Designing a minibinder against a DUF3848 domain-containing protein

The binder covers a mostly helical surface of its target, a DUF3848 domain-containing protein from Oscillibacter. That surface mixes aromatic and other nonpolar side chains with polar and charged ones. The binder is a helical minibinder of 94 residues. Every structure and binding effect described here is computed, and none has been measured.

Target sequence, possibly one domain of the full protein: MAWTAVHEKLLEKVNQEMDVYARSMWDLPGHAVFGKADEIAAMGFCCNQLVGHLHDYSMKSVELLLQYEKPLETVCCHWMAEQGVDLEAEFDHVFREWGYEEPESGMDVPGMS

Starting binder: SRKKEPKKYIALRQLDRIENLAKKIKERFPTDEEKSEKLKGFELFSFTEGIKQGIEDNEEAKDILEALLEAMKNGDIDKFLELAEKLREAIESS

Co-folded model of the target and the binder:
């Protein structure tokens, strides 16, 4: 994909958003930061994935992301929702391969904020 | 030439970002202990992953990045900033 000025604009916006987020943790007591561990990890991961793949995104996709006030947070929230579903399936797969089998059942959703 | 090498451009921008954030730590926190603790926190945010992609083929830069990560783990903010400058030079000269 062709790298354009809108790619640079999104990179800057995502970096600024992540910087503000990271600095917001500086004033929190340790227990509050610990309580955000899943969120922090997701923000870091999504930032790195977005930044690392930005050179492959079309100008239209980048322009759509720029429409959000907080594109990184938007992507991160969507990714966390999808990750929860994937993790449950992966965990159940591990149990079945280990030789433990149960009828499928509903389960609580970890990581609700 | 940023348009010709987007991964290198991204790596330099990410390096600028973490360098500037470290400078803000020095400005905001008066003690070496506080500076060290906040710098070590960079590991939680995985700030250097975007740099790694831009230096995959640059062995000098990779060696400097390893030293930068060690300074981050040790909380040595002056060494971190010194290494960030060296890393920029290694990327720009490649």

Each step mutates the current lead, the best design so far, and is judged against it. Mutations always belong to the binder, and target residues are marked as such.

Step 1. Suppose someone swaps in F29R, in the loop after helix 1. Would that be an upgrade for binding?

Result: No, a large predicted downgrade. F29 rests against target W26, whereas the arginine variant cannot be placed reliably on the target. A flexible, charged side chain is probably a poor substitute for a ring beside that tryptophan. F29 stays.

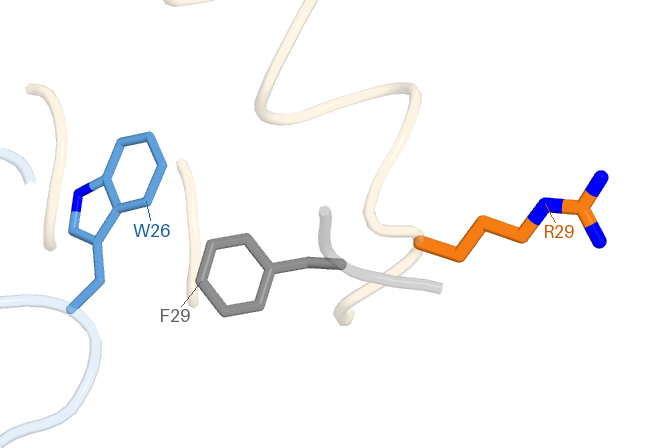
F29R laid onto the earlier design's pose near target W26, with the old side chain gray, the new one orange and the target's residues blue. These views use one predicted model apiece and draw its polar contacts as dashes; the discussion ignores those that don't recur across predictions.

Step 2. Were the binder to carry Y9K in helix 1, how would it fare relative to the current lead?

Result: Likely far worse, so Y9 remains. The tyrosine lies against target W3, E8 and L11, and with lysine no dependable complex emerges. Lysine could in principle pair with target E8, but this patch seems to need a flat ring.

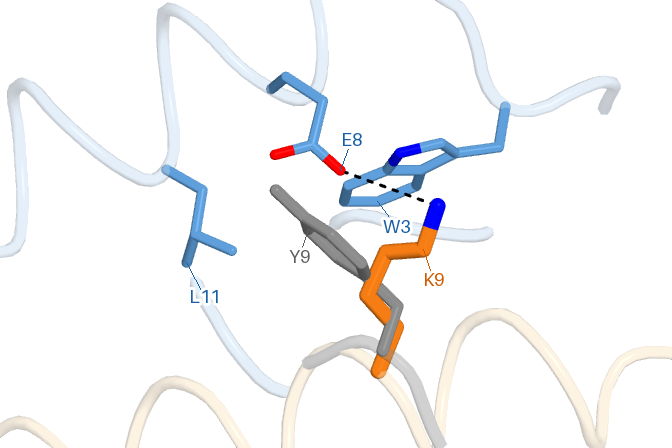
Y9K with target W3, E8 and L11.

Step 3. What is the likely effect of Q14H in helix 1?

Result: Likely a large loss in binding. Q14 hydrogen-bonds to target N15 and touches target V51, while the histidine variant's placement is uncertain. A rigid ring may be unable to reproduce the reach and angle of the glutamine amide. The lead is unchanged.

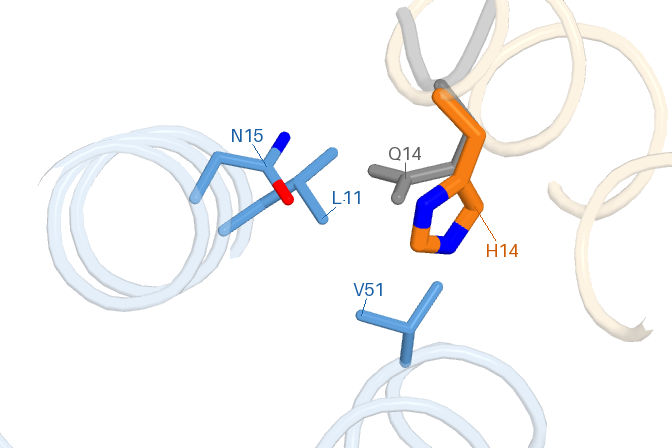
Q14H laid onto the earlier design's pose, with target L11, N15 and V51.

Step 4. How would R13K, in helix 1, affect complex formation?

Result: Complex formation is predicted to be favored, and this variant becomes the current lead. R13 contacts target L11 and forms a salt bridge with target E12. Lysine keeps the nonpolar contact but gives up the bridge, so the contacts do not explain the gain.

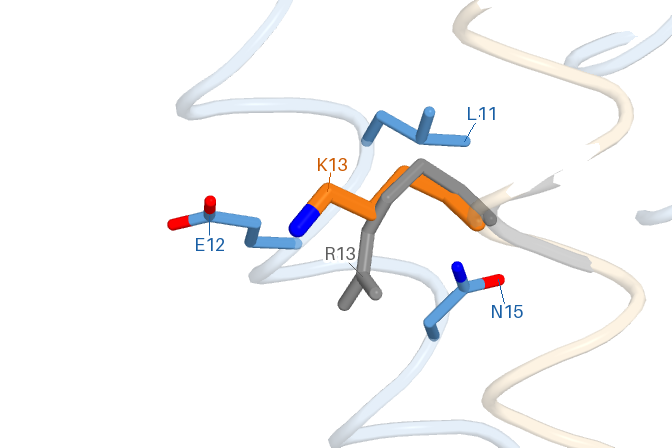
R13K with target L11, E12 and N15.

Step 5. Suppose I10L goes into helix 1. Would that be an upgrade?

Result: No, a large predicted downgrade, and I10 stays. In the current lead it nestles against target W3 and L11, but the leucine variant has no trustworthy bound arrangement. These side chains are alike in size and differ in branching, which suggests that shape matters here.

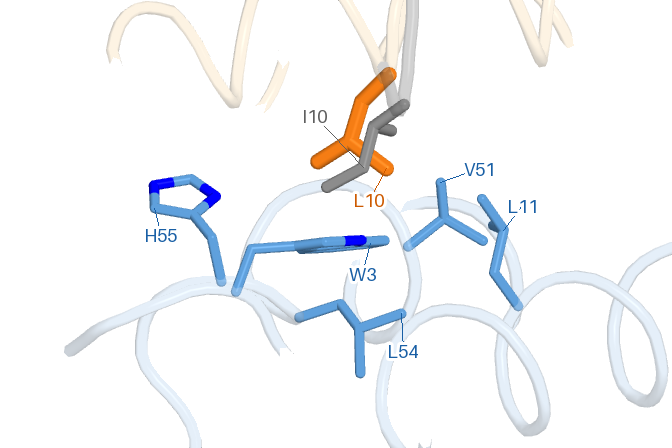
I10L with target W3, L11, V51, L54 and H55.

Step 6. Were the binder to carry I10Y instead, how would it fare?

Result: Likely far worse than the current lead, which stands. Again no reliable complex is modelled. Tyrosine's long ring and polar tip may fit badly where isoleucine meets target W3 and L11.

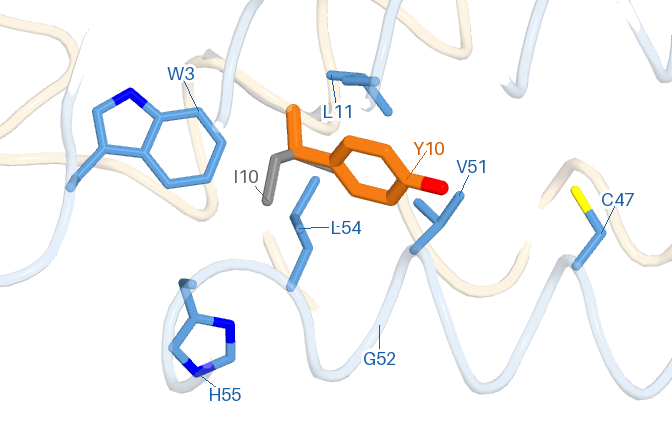
I10Y laid onto the earlier design's pose, with target residues including W3, L11, V51 and H55.

Step 7. What is the likely effect of K24E in helix 1?

Result: Likely a gain in binding, and the mutation is carried forward. K24 forms a salt bridge with target D19 but sits near the positive charge of target R23. Glutamate bridges to that arginine instead, still touching target R23 and W26. Turning repulsion into attraction plausibly accounts for the gain. Elsewhere, binder P6 picks up contact with target H55, and binder K38 gains a hydrogen bond to the backbone of target W26.

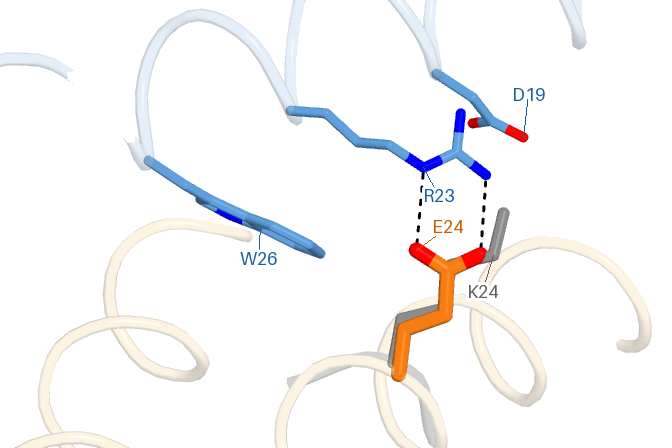
K24E with target D19, R23 and W26.

Step 8. What would L44P, in helix 2, do to complex formation?

Result: Complex formation is predicted to be disfavored, so the lead is unchanged. L44 only grazes target I40. Proline sits more fully against it, and binder F47 gains contact with target M18 and C47. However, binder R17 leaves target M18, binder S46 leaves target G44, and binder K38 loses its hydrogen bond. Proline constrains the backbone, and the resulting shifts may cost more than they return in this design.

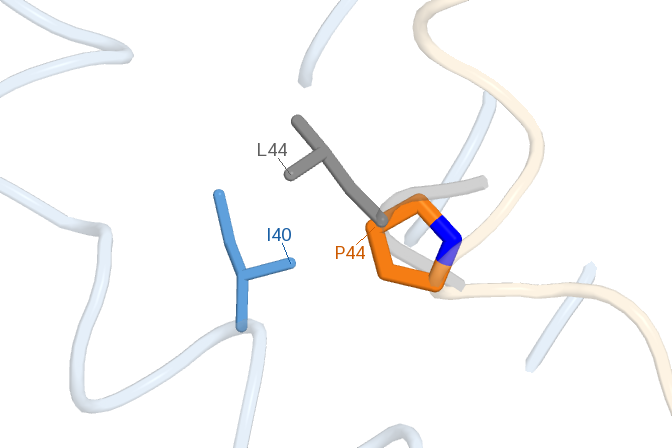
L44P with target I40.

Step 9. Suppose someone swaps in R28P at the end of helix 1. Is that an upgrade?

Result: No, a large predicted downgrade, and R28 stays. Arginine lies against target W26 and forms a salt bridge with target D27, whereas proline makes no lasting contact. Binder E24 and F29 also come away from target W26, and binder L21 from target D19, although binder F47 gains target M18 and G44. Proline probably disturbs the helix end as well as removing a useful side chain.

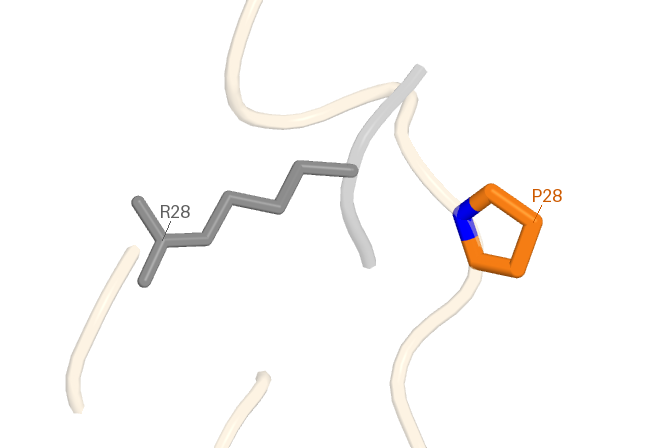
R28P, with the old binder laid onto the new pose and no target residue close enough to draw.

Step 10. Were the binder to carry F47A, in the loop between helices 2 and 3, how would it fare?

Result: Likely better, and it becomes the current lead. F47 merely brushes target N48, while alanine tucks against target C47. Binder T48 gains a backbone hydrogen bond to target N48, though binder S46 loses contact with target G44. Removing an underused ring may let the loop settle closer.

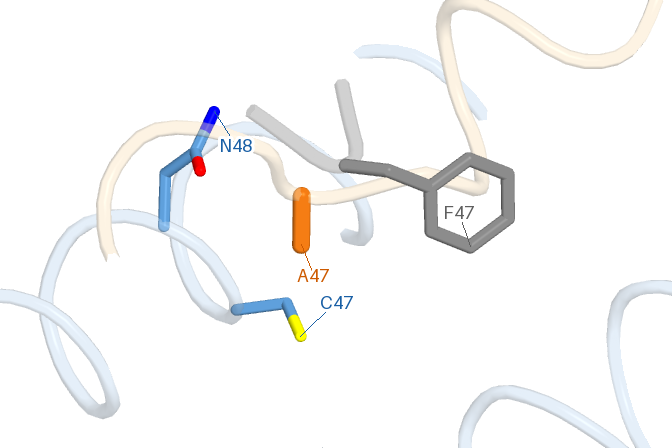
F47A with target C47 and N48.

Step 11. What is the likely effect of F42L and L44P together in helix 2?

Result: Likely a gain in binding, and both are carried forward. F42 has no consistent contact, and its replacement just reaches target W26. Binder position 44 meets target I40 before and after, while binder K38 loses its hydrogen bond to the backbone of target W26. These contacts do not explain the gain, and neither mutation can take sole credit. Unlike in step 8, the proline now has both L42 and A47 nearby, so context may matter.

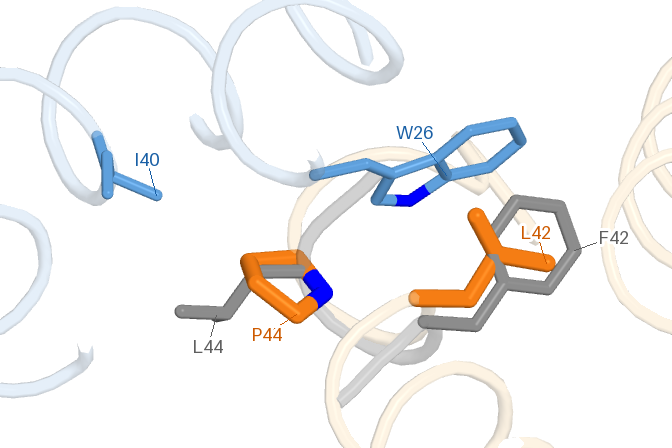
F42L and L44P with target W26 and I40.

Step 12. How would Y9H and E24F together, both in helix 1, affect complex formation?

Result: Complex formation is predicted to be strongly disfavored, and neither is kept. Histidine retains target W3 and E8, adding a hydrogen bond to the latter, but loses target L11. Phenylalanine retains target W26 but cannot form the salt bridge with target R23. Binder L21 comes off target W26, and binder Q53 loses its hydrogen bond to the backbone of target G52. New links from binder K13 to target E8 and from binder K38 to target W26 apparently fail to compensate. This step alone cannot divide the blame.

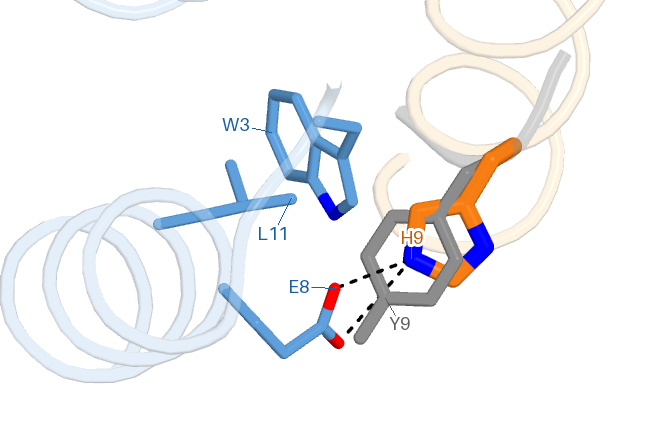
Y9H with target W3, E8 and L11.

Step 13. Suppose F45Y goes into helix 2. Would that be an upgrade?

Result: No, more of a wash in the prediction, so F45 stays. Either ring sits among target M18, Y21, A22, M25 and I40, though the variant loses the contact between binder L21 and target R23. This largely nonpolar patch seems to tolerate the hydroxyl without rewarding it.

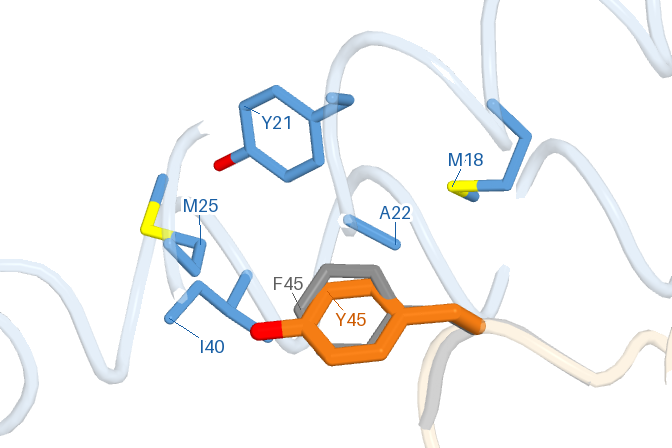
F45Y with target M18, Y21, A22, M25 and I40.

Step 14. Were the binder to carry K3Y, in the loop before helix 1, how would it fare?

Result: Likely on par with the current lead, which stands. Both side chains only skim target W3 and E8, and binder R17 loses some packing against target D19. The position is probably too peripheral for a ring to help.

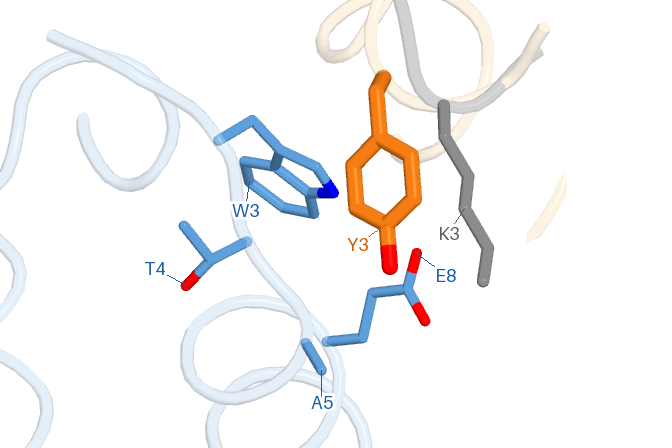
K3Y with target W3, T4, A5 and E8.

Step 15. What is the likely effect of Y9H on its own?

Result: Likely no real change, and Y9 stays. The smaller ring keeps target W3 and E8 but lets go of target L11. Its hydrogen bond to target E8, and a salt bridge from binder K13 to the same residue, may offset that loss. This points to E24F, alone or through the pairing, as the source of the drop in step 12.

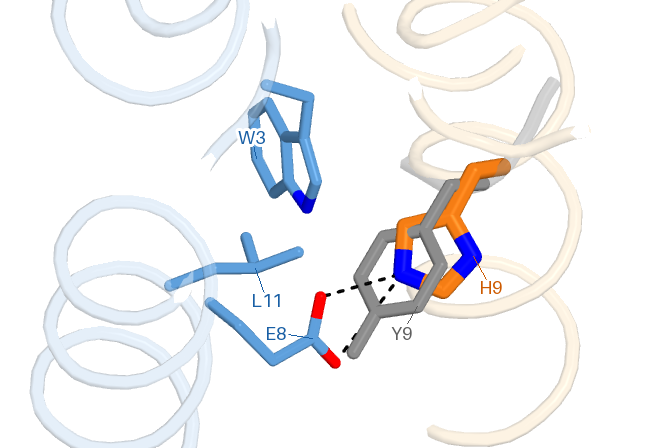
Y9H with target W3, E8 and L11.

Step 16. What would G50W, in helix 3, do to complex formation?

Result: Complex formation is predicted to be disfavored, so G50 remains. Glycine hardly reaches target N48 and V51. Tryptophan presses against both and against target G52, and hydrogen-bonds to target N48. Added contacts do not explain a loss, though so much bulk may crowd a place where the proteins approach closely.

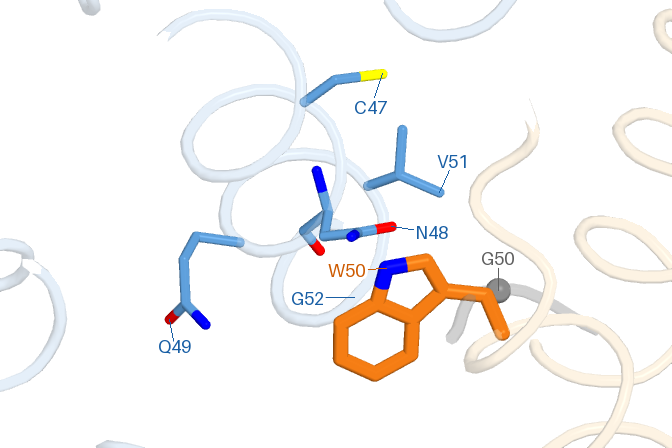
G50W with target C47, N48, Q49, V51 and G52.

Step 17. Suppose someone swaps in F29W, in the loop after helix 1. Is that an upgrade?

Result: No, it is predicted to be a wash, and F29 stays. Tryptophan preserves the contact with target W26, although binder R28 no longer lies against that residue. Together with step 1, this suggests that an aromatic ring suits the position but a larger one adds nothing.

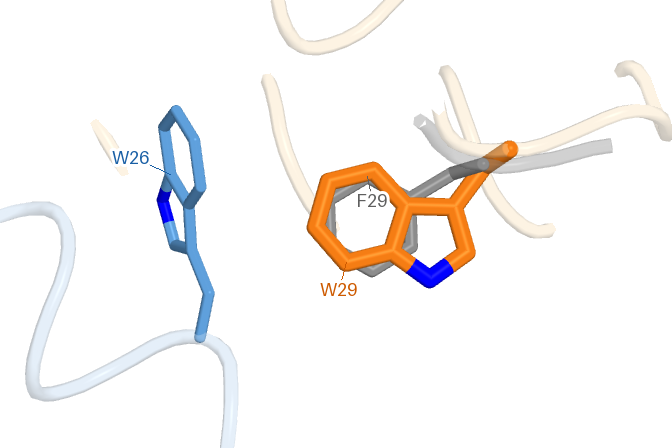
F29W with target W26.

Step 18. Were the current lead, as it now stands, to carry I10Y in helix 1, how would it fare?

Result: Likely worse, so I10 is retained. Isoleucine touches target W3, whereas tyrosine meets target L11 instead. Binder Y9 loses target W3 and L11, and binder P6 loses target H55, while binder E49 gains target G52. The larger ring appears to dislodge its neighbors, consistent with a site that is particular about shape.

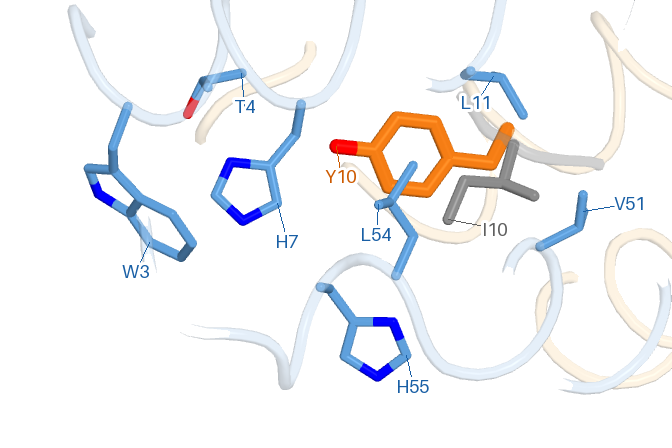
I10Y with target residues including W3, L11, V51 and H55.

Step 19. How would K13R, restoring arginine in helix 1, affect complex formation?

Result: It is predicted to leave complex formation about the same, and K13 stays. Arginine keeps target L11 and regains the salt bridge with target E12. Lysine's advantage in step 4 thus seems to depend on the surrounding design, and the bridge brings no evident benefit in either comparison.

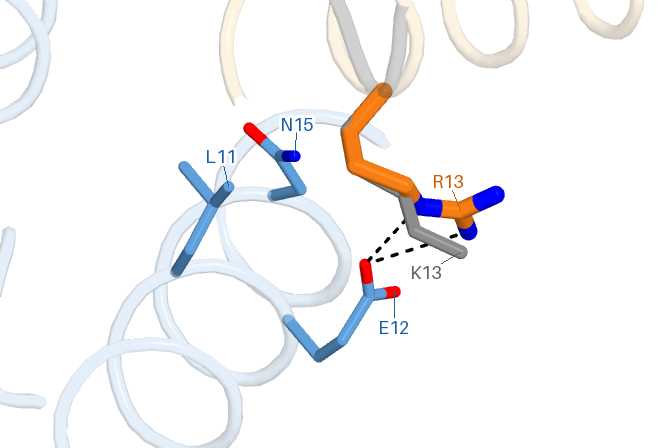
K13R with target L11, E12 and N15.

The best design overall is the lead from step 11, which carries R13K, K24E, F42L, L44P and F47A. It is predicted to bind far better than the starting binder, and its interface is modelled with confidence.

Final binder: SRKKEPKKYIALKQLDRIENLAKEIKERFPTDEEKSEKLKGLEPFSATEGIKQGIEDNEEAKDILEALLEAMKNGDIDKFLELAEKLREAIESS

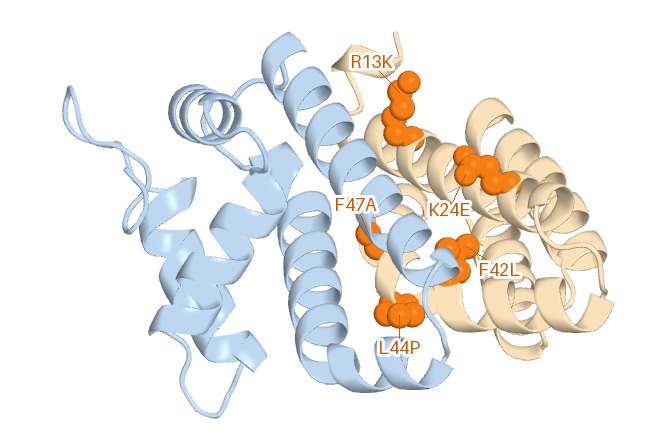
The whole final complex, with the target pale blue, the binder pale orange and the side chains that differ from the start as orange spheres.

The predictions favor a binder whose first helix spans the surface from target W3 to target W26. Near target W3, they favor a ring at binder position 9, either tyrosine or histidine, and isoleucine at 10. Along the middle, lysine or arginine at binder position 13 covers target L11, binder Q14 hydrogen-bonds to target N15, and binder R17 pairs with target D19. Target W26 is surrounded by binder L21, E24, I25, R28, K38 and an aromatic residue at 29. Complementary charges appear useful here, with binder E24 facing target R23 and binder R28 facing target D27.

Beyond that helix, the predictions favor phenylalanine or tyrosine at binder position 45, on the nonpolar patch around target M18 and I40. Small residues suit binder positions 47 and 50, near the backbone hydrogen bonds from binder T48 and E49 to target N48. Binder P44 is supported only alongside L42 and A47. In the binder, the predictions argue against lysine at 9, leucine or tyrosine at 10, histidine at 14, proline at 28, arginine at 29, tryptophan at 50 and, probably, giving up the negative charge at 24.